The target is an anti-sigma factor antagonist from Nitrospirota: MQVSERQEGDATIVKLEGRFDFANRRVFKDTIDRVQSSSSQRVILDLEGVSFVDSSALGLLVIAHQQFKTRQQRLSLAHPQPYVRQVLELANVPKMIPVYSTVREAVAAAGEAMTAVR

The starting binder is a nanobody, numbered sequentially along its chain: QVQLVESGGGLVQPGGSLRLSCAASGSISSIDIIGWYRQAPGEQRESVASMFSDGLLLYADSVKGRFTISRDNAKNTVALQMNSLKPEDTAVYYCHALIIRTYRPPQYWGQGTQVTVSS

In silico complex, binder last:
């Protein structure tokens, strides 16, 4: 699994490419730790390049969400392909972690929530 | 093919406890996520607790600290220990299993067991 990062406004976009599975768990964990330490308050995982997820990947997403939430940072997911989108829905991930159809939508939405919740 | 059978529902007073059990049979080695959902009258079915194949446990915020999901490998069962029960926990509880490594990930549901918390 390859990972790349970019800034878009005050959001960090983390693009994942390839298989997001147990074999790639360290790459993901190291990425989350790095991004979390960079003071970015909003992180968006771009899933466009993700071809496969397993139960380990779903667990890692939930853990990352909890880690960001504890530090008052926001995690959201963007642009899952049909298979990955179906898996996320069946595992109830959208009820915990915001899921957007495009990165552009995620960036726009990620800017709106903090003033409503103390 | 997976079959799920729940047991352990019933009537209990507020503050009481119940233990639900879900017996899984068939192709159970393929299950990636197993857990419990509930549905109260007039509401949508909601996730209560889940166990991932790697051992990760997830709980709905409303049940954290009161409910515990566990597995008995010898009996191929998954249990939900429910403590400090509240009237809001009244629902039909369903065992649910998900296999995600196949095209159109199959889901399996038990028939449900009624939990009623009332004076």

Every structure and outcome here is a computed prediction, and none has been checked by experiment.

The first mutant has leucine in place of Ile100 and glutamate in place of Arg104, both in the binder's CDR3 loop, and its predicted interaction loses strength against the starting design. Ile100 rests against the target's Asp54, Ser55 and Val87, while Arg104 only grazes target Gln86. The mutant cannot be placed reliably, and neither edit can be singled out. The starting design remains the running best, on which each mutant is built.

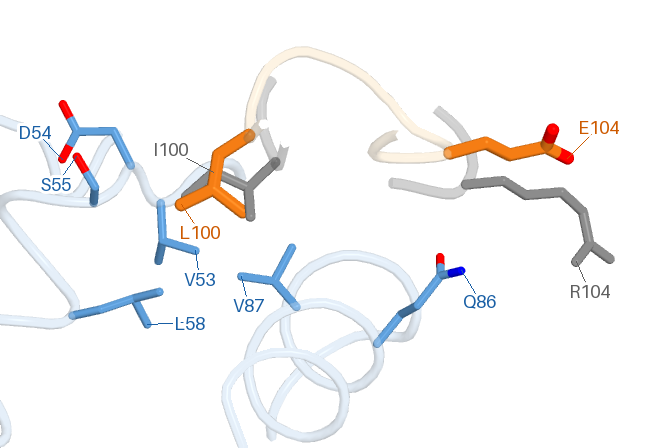
Leucine in place of Ile100 and glutamate in place of Arg104, with old side chains gray, new ones orange and target residues, including Asp54, Ser55, Gln86 and Val87, blue. Only one of the repeated predictions is pictured each time, with dashes for its possible hydrogen bonds; the description keeps to bonds found in a majority of the models.

With proline in place of Thr102 and glycine in place of Tyr103, predicted affinity comes out ahead of the running best. In CDR3, Thr102 only brushes target Tyr83, and Tyr103 has no lasting contact. Now Pro102 sits against the target's Phe52 and Gly103 skims its Tyr83 and Gln86, although the binder's own Phe52 loses target Ser55. A rigid proline beside a flexible glycine may favor a useful turn, but the credit belongs to the pair. Both edits are carried forward.

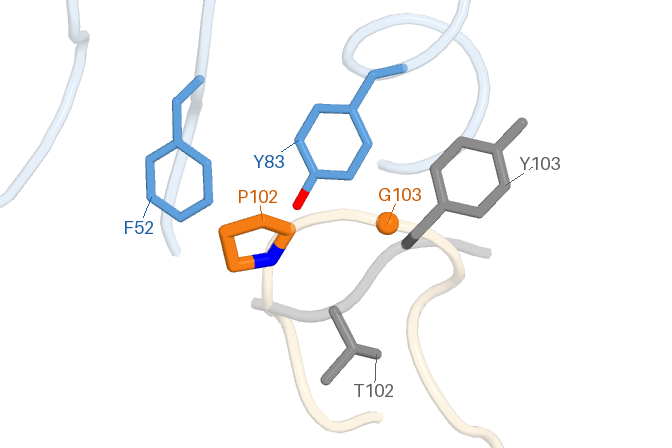
Proline in place of Thr102 and glycine in place of Tyr103, with target Phe52 and Tyr83.

The way I see it, leucine in place of Asp32 together with valine in place of Ile100 is a predicted loss for binding. Asp32, in CDR1, lies against target Ser55, which Ile100 also touches. The mutant docks differently, with Leu32 on target Ala91 and Val100 on target Met96, suggesting that at least one of the original residues helps set the binder's orientation.

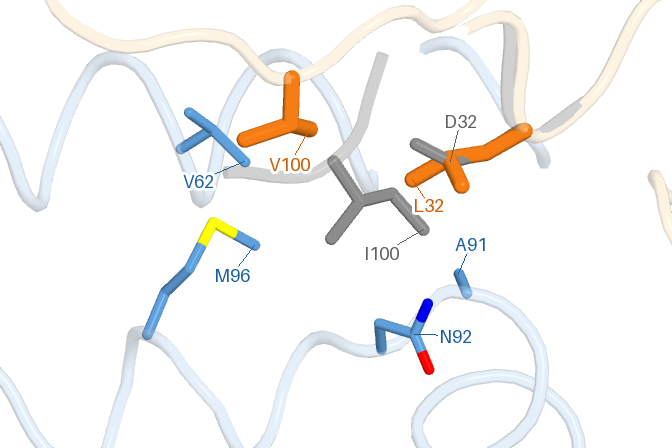
Leucine in place of Asp32 and valine in place of Ile100, with the old binder laid onto the new pose near target Ala91 and Met96.

The expected effect on affinity of isoleucine in place of Leu98 is detrimental. Either side chain at this CDR3 position meets target Leu90, so the contacts do not explain the drop. Isoleucine branches closer to the backbone and may fit the same space less comfortably.

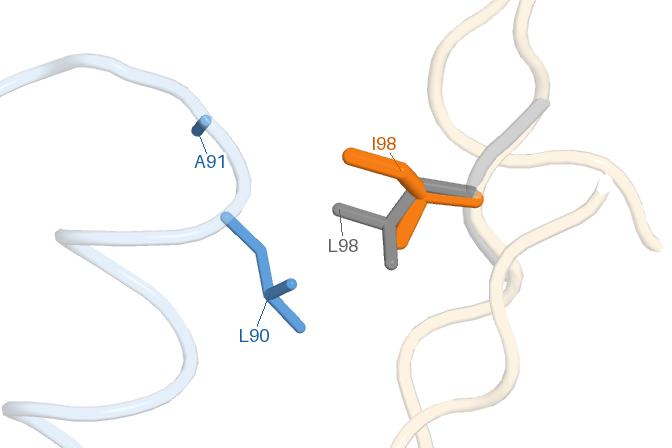
Isoleucine in place of Leu98, with target Leu90 and Ala91.

With asparagine in place of Ser50, the modelled association with the target seems to deteriorate. This CDR2 serine makes glancing contact with target Asn92, whereas asparagine, despite its longer reach, finds no consistent partner. The position may have room only for something small.

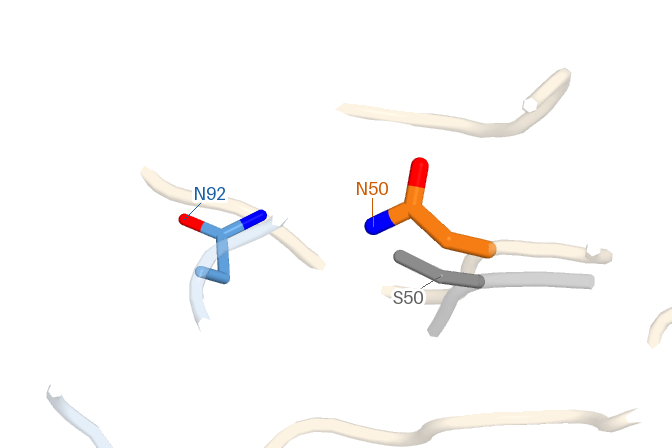
Asparagine in place of Ser50, with target Asn92.

The predicted interaction of the mutant with tryptophan in place of Pro102 loses strength against the running best. Proline lies on the target's Phe52, while tryptophan settles on its Tyr83 instead. The large ring apparently does not make up for losing proline's contact, or perhaps its restraint on the loop.

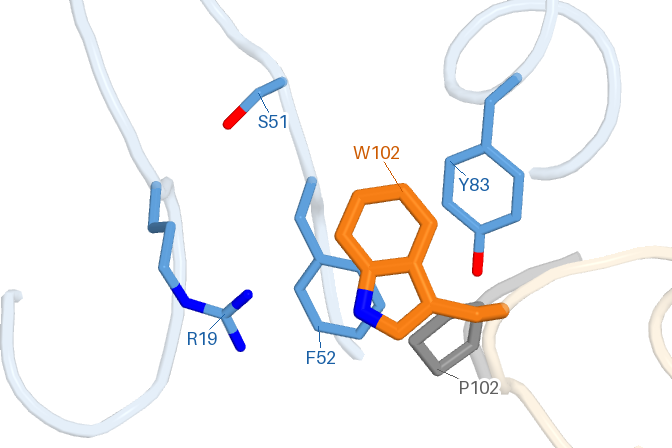
Tryptophan in place of Pro102, with target Arg19, Ser51, Phe52 and Tyr83.

With methionine in place of the binder's Phe52, computed affinity comes out about even with the running best. This CDR2 ring covers Leu58 and Gly59 on a target helix, and methionine keeps only Leu58. A flexible hydrophobic chain seems an adequate substitute, but it offers no advantage, and phenylalanine stays.

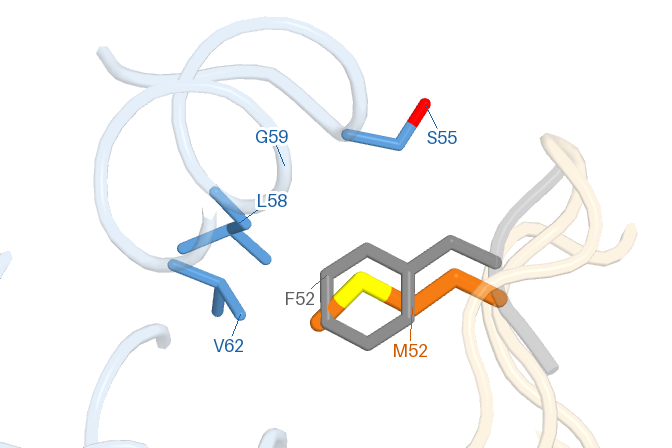
Methionine in place of binder Phe52, with target Ser55, Leu58, Gly59 and Val62.

As I read the prediction, valine in place of Ile100, this time alone, is a large loss for binding. Isoleucine reaches the target's Asp54, Ser55 and Val87, but with valine no dependable docking emerges. Valine has the same branching and is just one carbon shorter, so the full reach of isoleucine appears to matter.

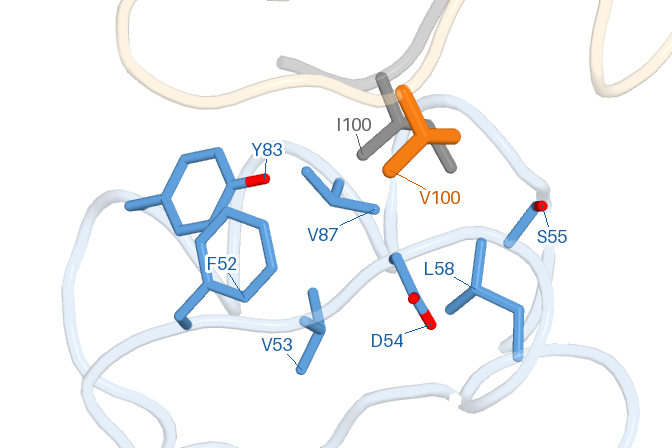
Valine in place of Ile100, with target residues including Asp54, Ser55 and Val87.

For leucine in place of Asp32 with glycine in place of Ile100, the expected effect on affinity is severely detrimental. The edits remove both the aspartate beside target Ser55 and the whole side chain spanning target Asp54, Ser55 and Val87, and the binder's position becomes uncertain. Given the result with valine, glycine could be enough to explain this, though it is not tested alone.

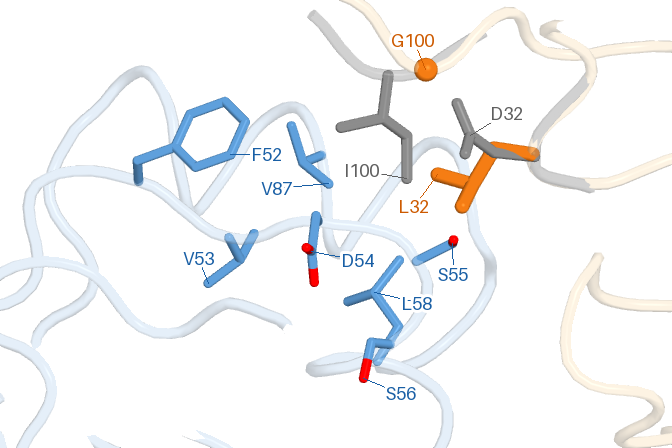
Leucine in place of Asp32 and glycine in place of Ile100, laid onto the earlier design's pose near target Asp54, Ser55 and Val87.

With leucine in place of Ile33, in CDR1, the computed association seems to deteriorate. Both isomers touch target Ala91. Elsewhere, binder Leu56 trades target Val62 for Ile63, and binder Leu98 picks up target Ala91. These shifts give no clear reason for the loss, and they show that a new contact need not mean a better design.

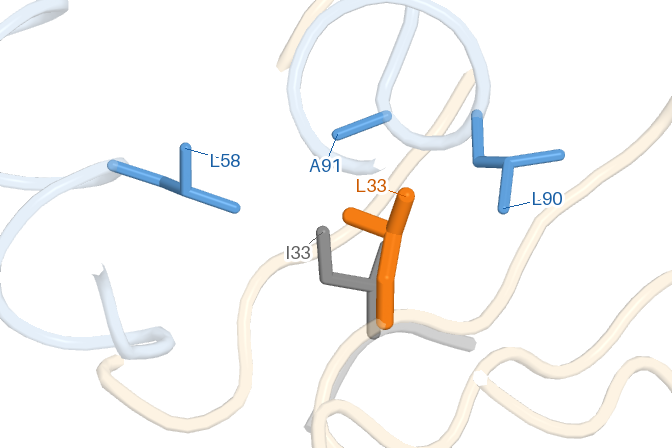
Leucine in place of Ile33, with target Leu58, Leu90 and Ala91.

With tryptophan in place of Ile33 and histidine in place of Ser50, the predicted interaction loses a great deal of strength against the running best. Ile33 meets target Ala91 and Ser50 grazes the neighboring Asn92, while the mutant yields no trustworthy complex. Bulky rings may crowd this stretch of the target, although their separate effects are unknown.

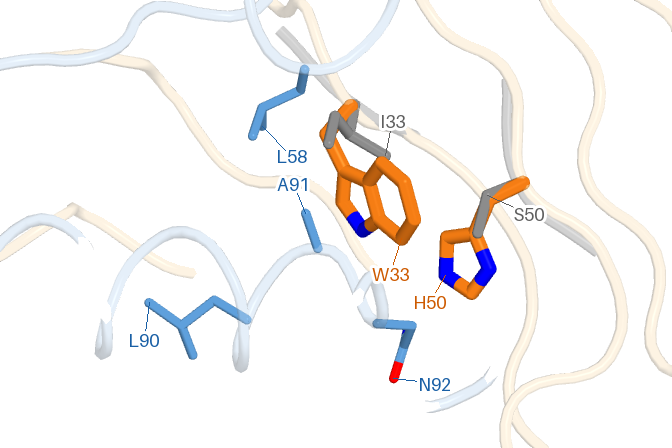
Tryptophan in place of Ile33 and histidine in place of Ser50, laid onto the earlier design's pose near target Ala91 and Asn92.

The predicted affinity with tyrosine in place of Leu56, set against the running best, comes out behind. This CDR2 leucine lies over target Gly59 and Val62. The mutant adopts another orientation, in which tyrosine hydrogen-bonds to target Gln86 and leans on both Gln86 and Leu90. The ring may be too large for the original site, and the new hydrogen bond does not appear to compensate.

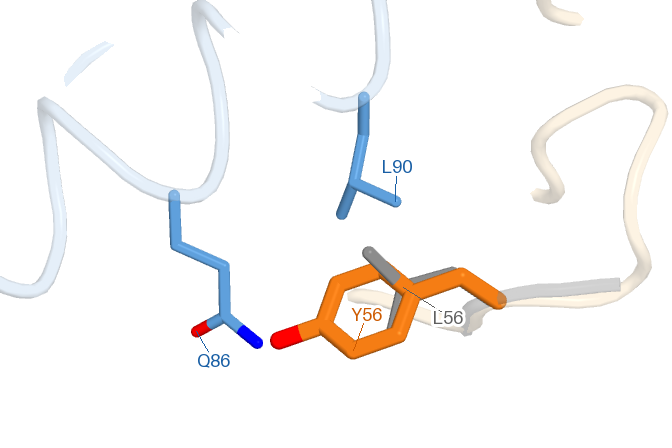
Tyrosine in place of Leu56, with the old binder laid onto the new pose near target Gln86 and Leu90.

The way I see it, isoleucine in place of the binder's Leu58 is a non-event for predicted binding. This CDR2 position keeps target Met96 and adds Val62, while binder Leu98 gains target Ala91. The extra contacts bring no evident benefit, and the edit is not kept.

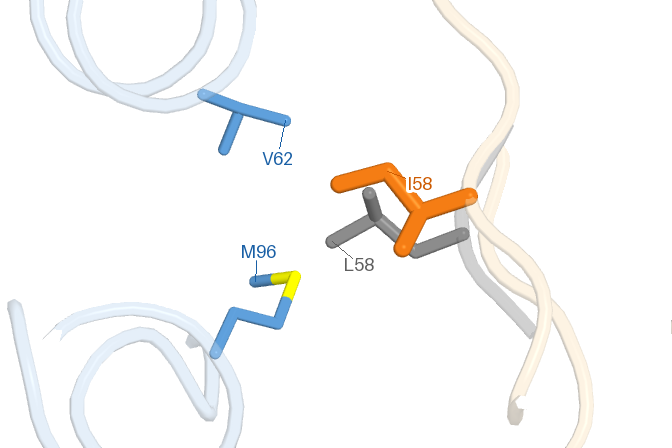
Isoleucine in place of binder Leu58, with target Val62 and Met96.

For methionine in place of the binder's Leu58 with leucine in place of Pro106, the expected effect on affinity is beneficial. Met58 retains target Met96 and reaches Val62, while position 106, in CDR3, has no lasting target contact before or after. Isoleucine also reaches Val62 without benefit, so that contact alone is an unlikely explanation. Methionine may fit more snugly, or Leu106 may alter the loop. Both edits join the running best.

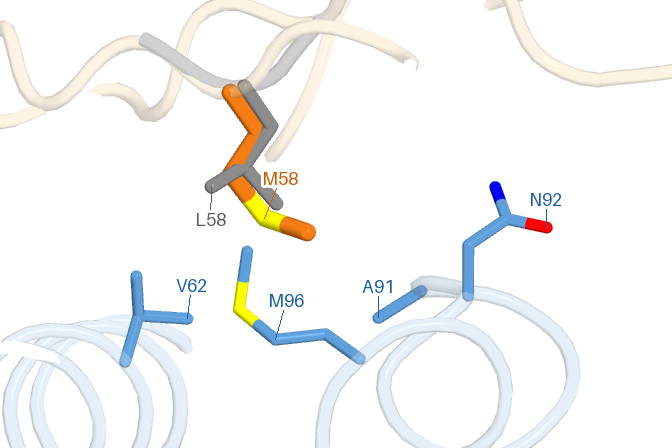
Methionine in place of binder Leu58, with target Val62, Ala91, Asn92 and Met96.

With valine in place of Leu56, the modelled association seems to improve. Valine keeps target Gly59 and Val62 and adds Ile63. The binder's Phe52 also gains target Val62, and its Met58 gains target Asn92. Because Gly59 has no side chain, a compact partner may let CDR2 settle closer to the helix, which would also fit tyrosine's poor showing. Val56 is carried forward.

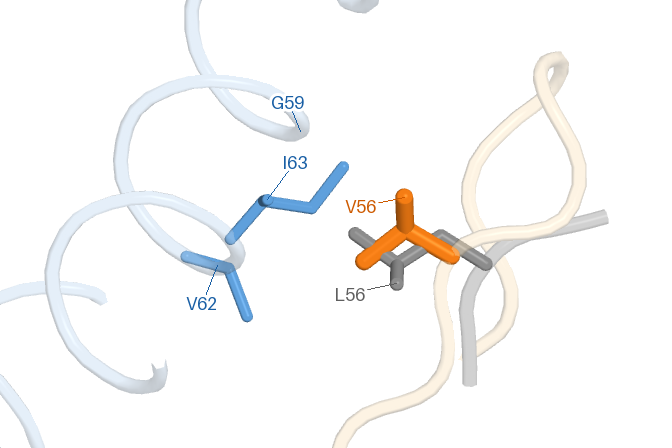
Valine in place of Leu56, with target Gly59, Val62 and Ile63.

The predicted interaction with proline in place of Arg104 roughly keeps the strength of the running best. Arginine only skims target Tyr83 and proline makes no persistent contact, so this side chain probably contributes little to the interface. Arg104 stays.

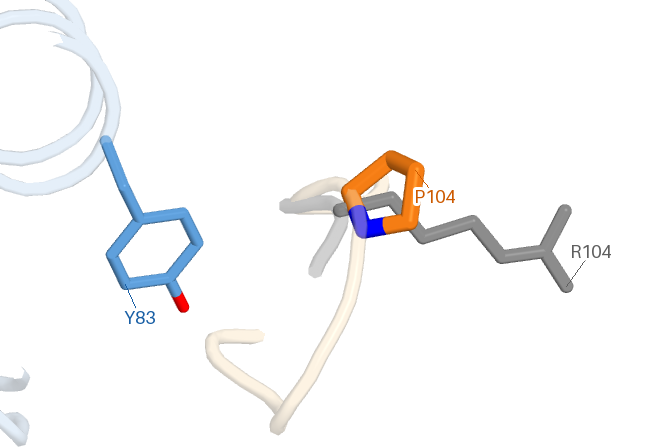
Proline in place of Arg104, with target Tyr83.

With glutamate in place of the binder's Phe52 and asparagine in place of Gly103, computed affinity comes out far behind the running best. The phenylalanine covers target Leu58, Gly59 and Val62, and Gly103 brushes target Tyr83. The mutant has no convincing placement. Burying a charge on that nonpolar patch is probably costly, but losing glycine's flexibility could also contribute.

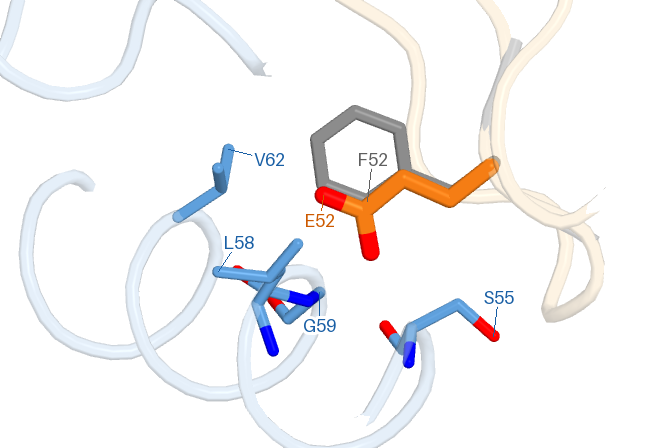
Glutamate in place of binder Phe52, laid onto the earlier design's pose near target Leu58, Gly59 and Val62.

To my eye, aspartate in place of the binder's Phe52 with valine in place of Gln107 is a large predicted loss for binding. The same nonpolar patch loses its ring, target Leu90 loses the CDR3 glutamine beside it, and again no reliable complex forms. An acid at position 52 is the common thread with the previous mutant, though neither isolates it.

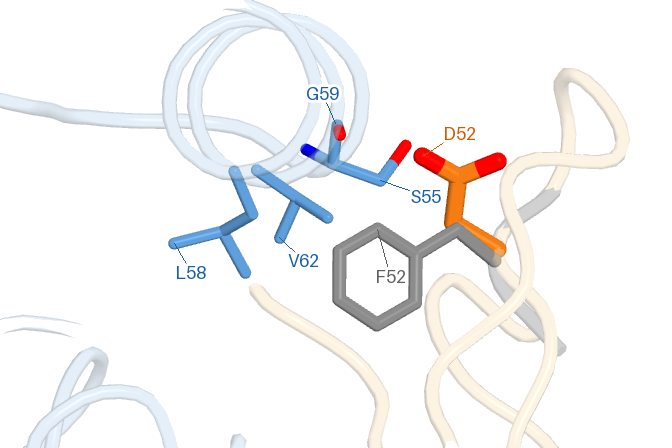
Aspartate in place of binder Phe52, with target Ser55, Leu58, Gly59 and Val62.

Tried again on the current running best, tryptophan in place of Pro102 has a detrimental effect on predicted affinity. This time it keeps the target's Phe52 while adding Tyr83, but binder Ile100 loses its own contact with that phenylalanine. Both tryptophan mutants thus give up some contact with target Phe52, suggesting that proline better seats the loop there. Pro102 stays.

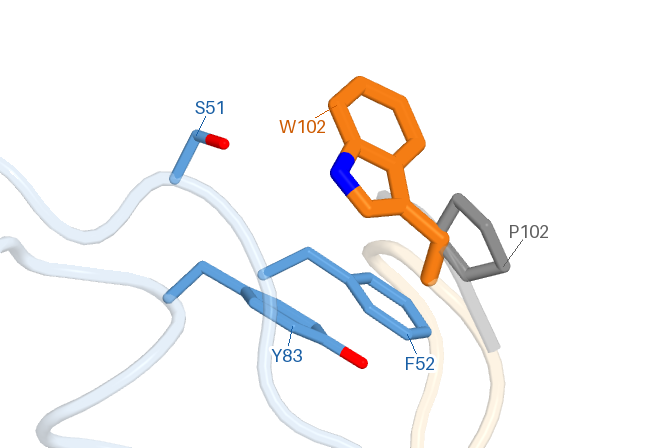
Tryptophan in place of Pro102, with target Ser51, Phe52 and Tyr83.

The best design overall has valine in place of Leu56, methionine in place of Leu58, proline in place of Thr102, glycine in place of Tyr103 and leucine in place of Pro106. It is predicted to be far better than the start, with moderate confidence in its modelled interface.

Its sequence is: QVQLVESGGGLVQPGGSLRLSCAASGSISSIDIIGWYRQAPGEQRESVASMFSDGVLMYADSVKGRFTISRDNAKNTVALQMNSLKPEDTAVYYCHALIIRPGRPLQYWGQGTQVTVSS

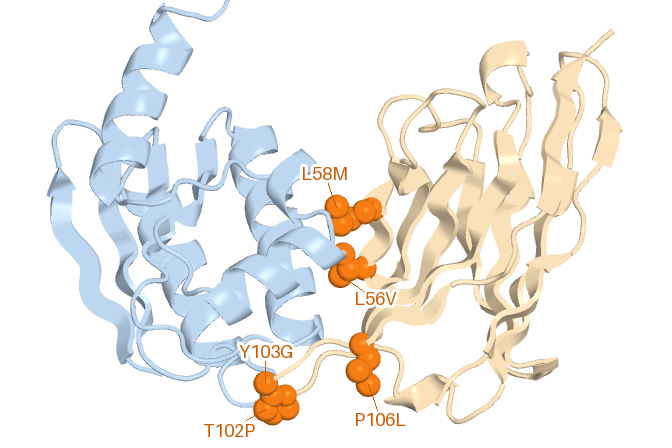
The whole final complex, with the target pale blue, the binder pale orange and side chains that differ from the start as orange spheres.

Against this target, the predictions favor closely fitted hydrophobic side chains accompanied by hydrogen bonds. The clearest requirement is the binder's Ile100, which lies against target Phe52, Asp54, Ser55 and Val87. Every mutant that replaces it fares worse. Nearby, the pair Pro102 and Gly103 is favored, with proline on the target's Phe52.

Along the target helix bearing Leu58, Gly59, Val62 and Ile63, the predictions favor phenylalanine or methionine at binder position 52 and a compact valine at 56. Binder Met58, favored in company with Leu106, extends this surface to target Asn92 and Met96. Target Leu90 is covered by the binder's Leu98, Pro105 and Gln107, and target Ala91 by its Ile33. The modelled hydrogen bonds run from binder Asp32 and Ser53 to target Ser55, from framework Tyr37 to target Asn92, and from the backbone of binder Arg101 to target Tyr83, though none is tested on its own.

The predictions argue against shortening the binder's Ile100, placing large rings at 56 or 102, enlarging Ser50, and even exchanging leucine and isoleucine at 33 or 98. On the less direct evidence of paired edits, they also disfavor an acid at 52 and a bulky ring at 33.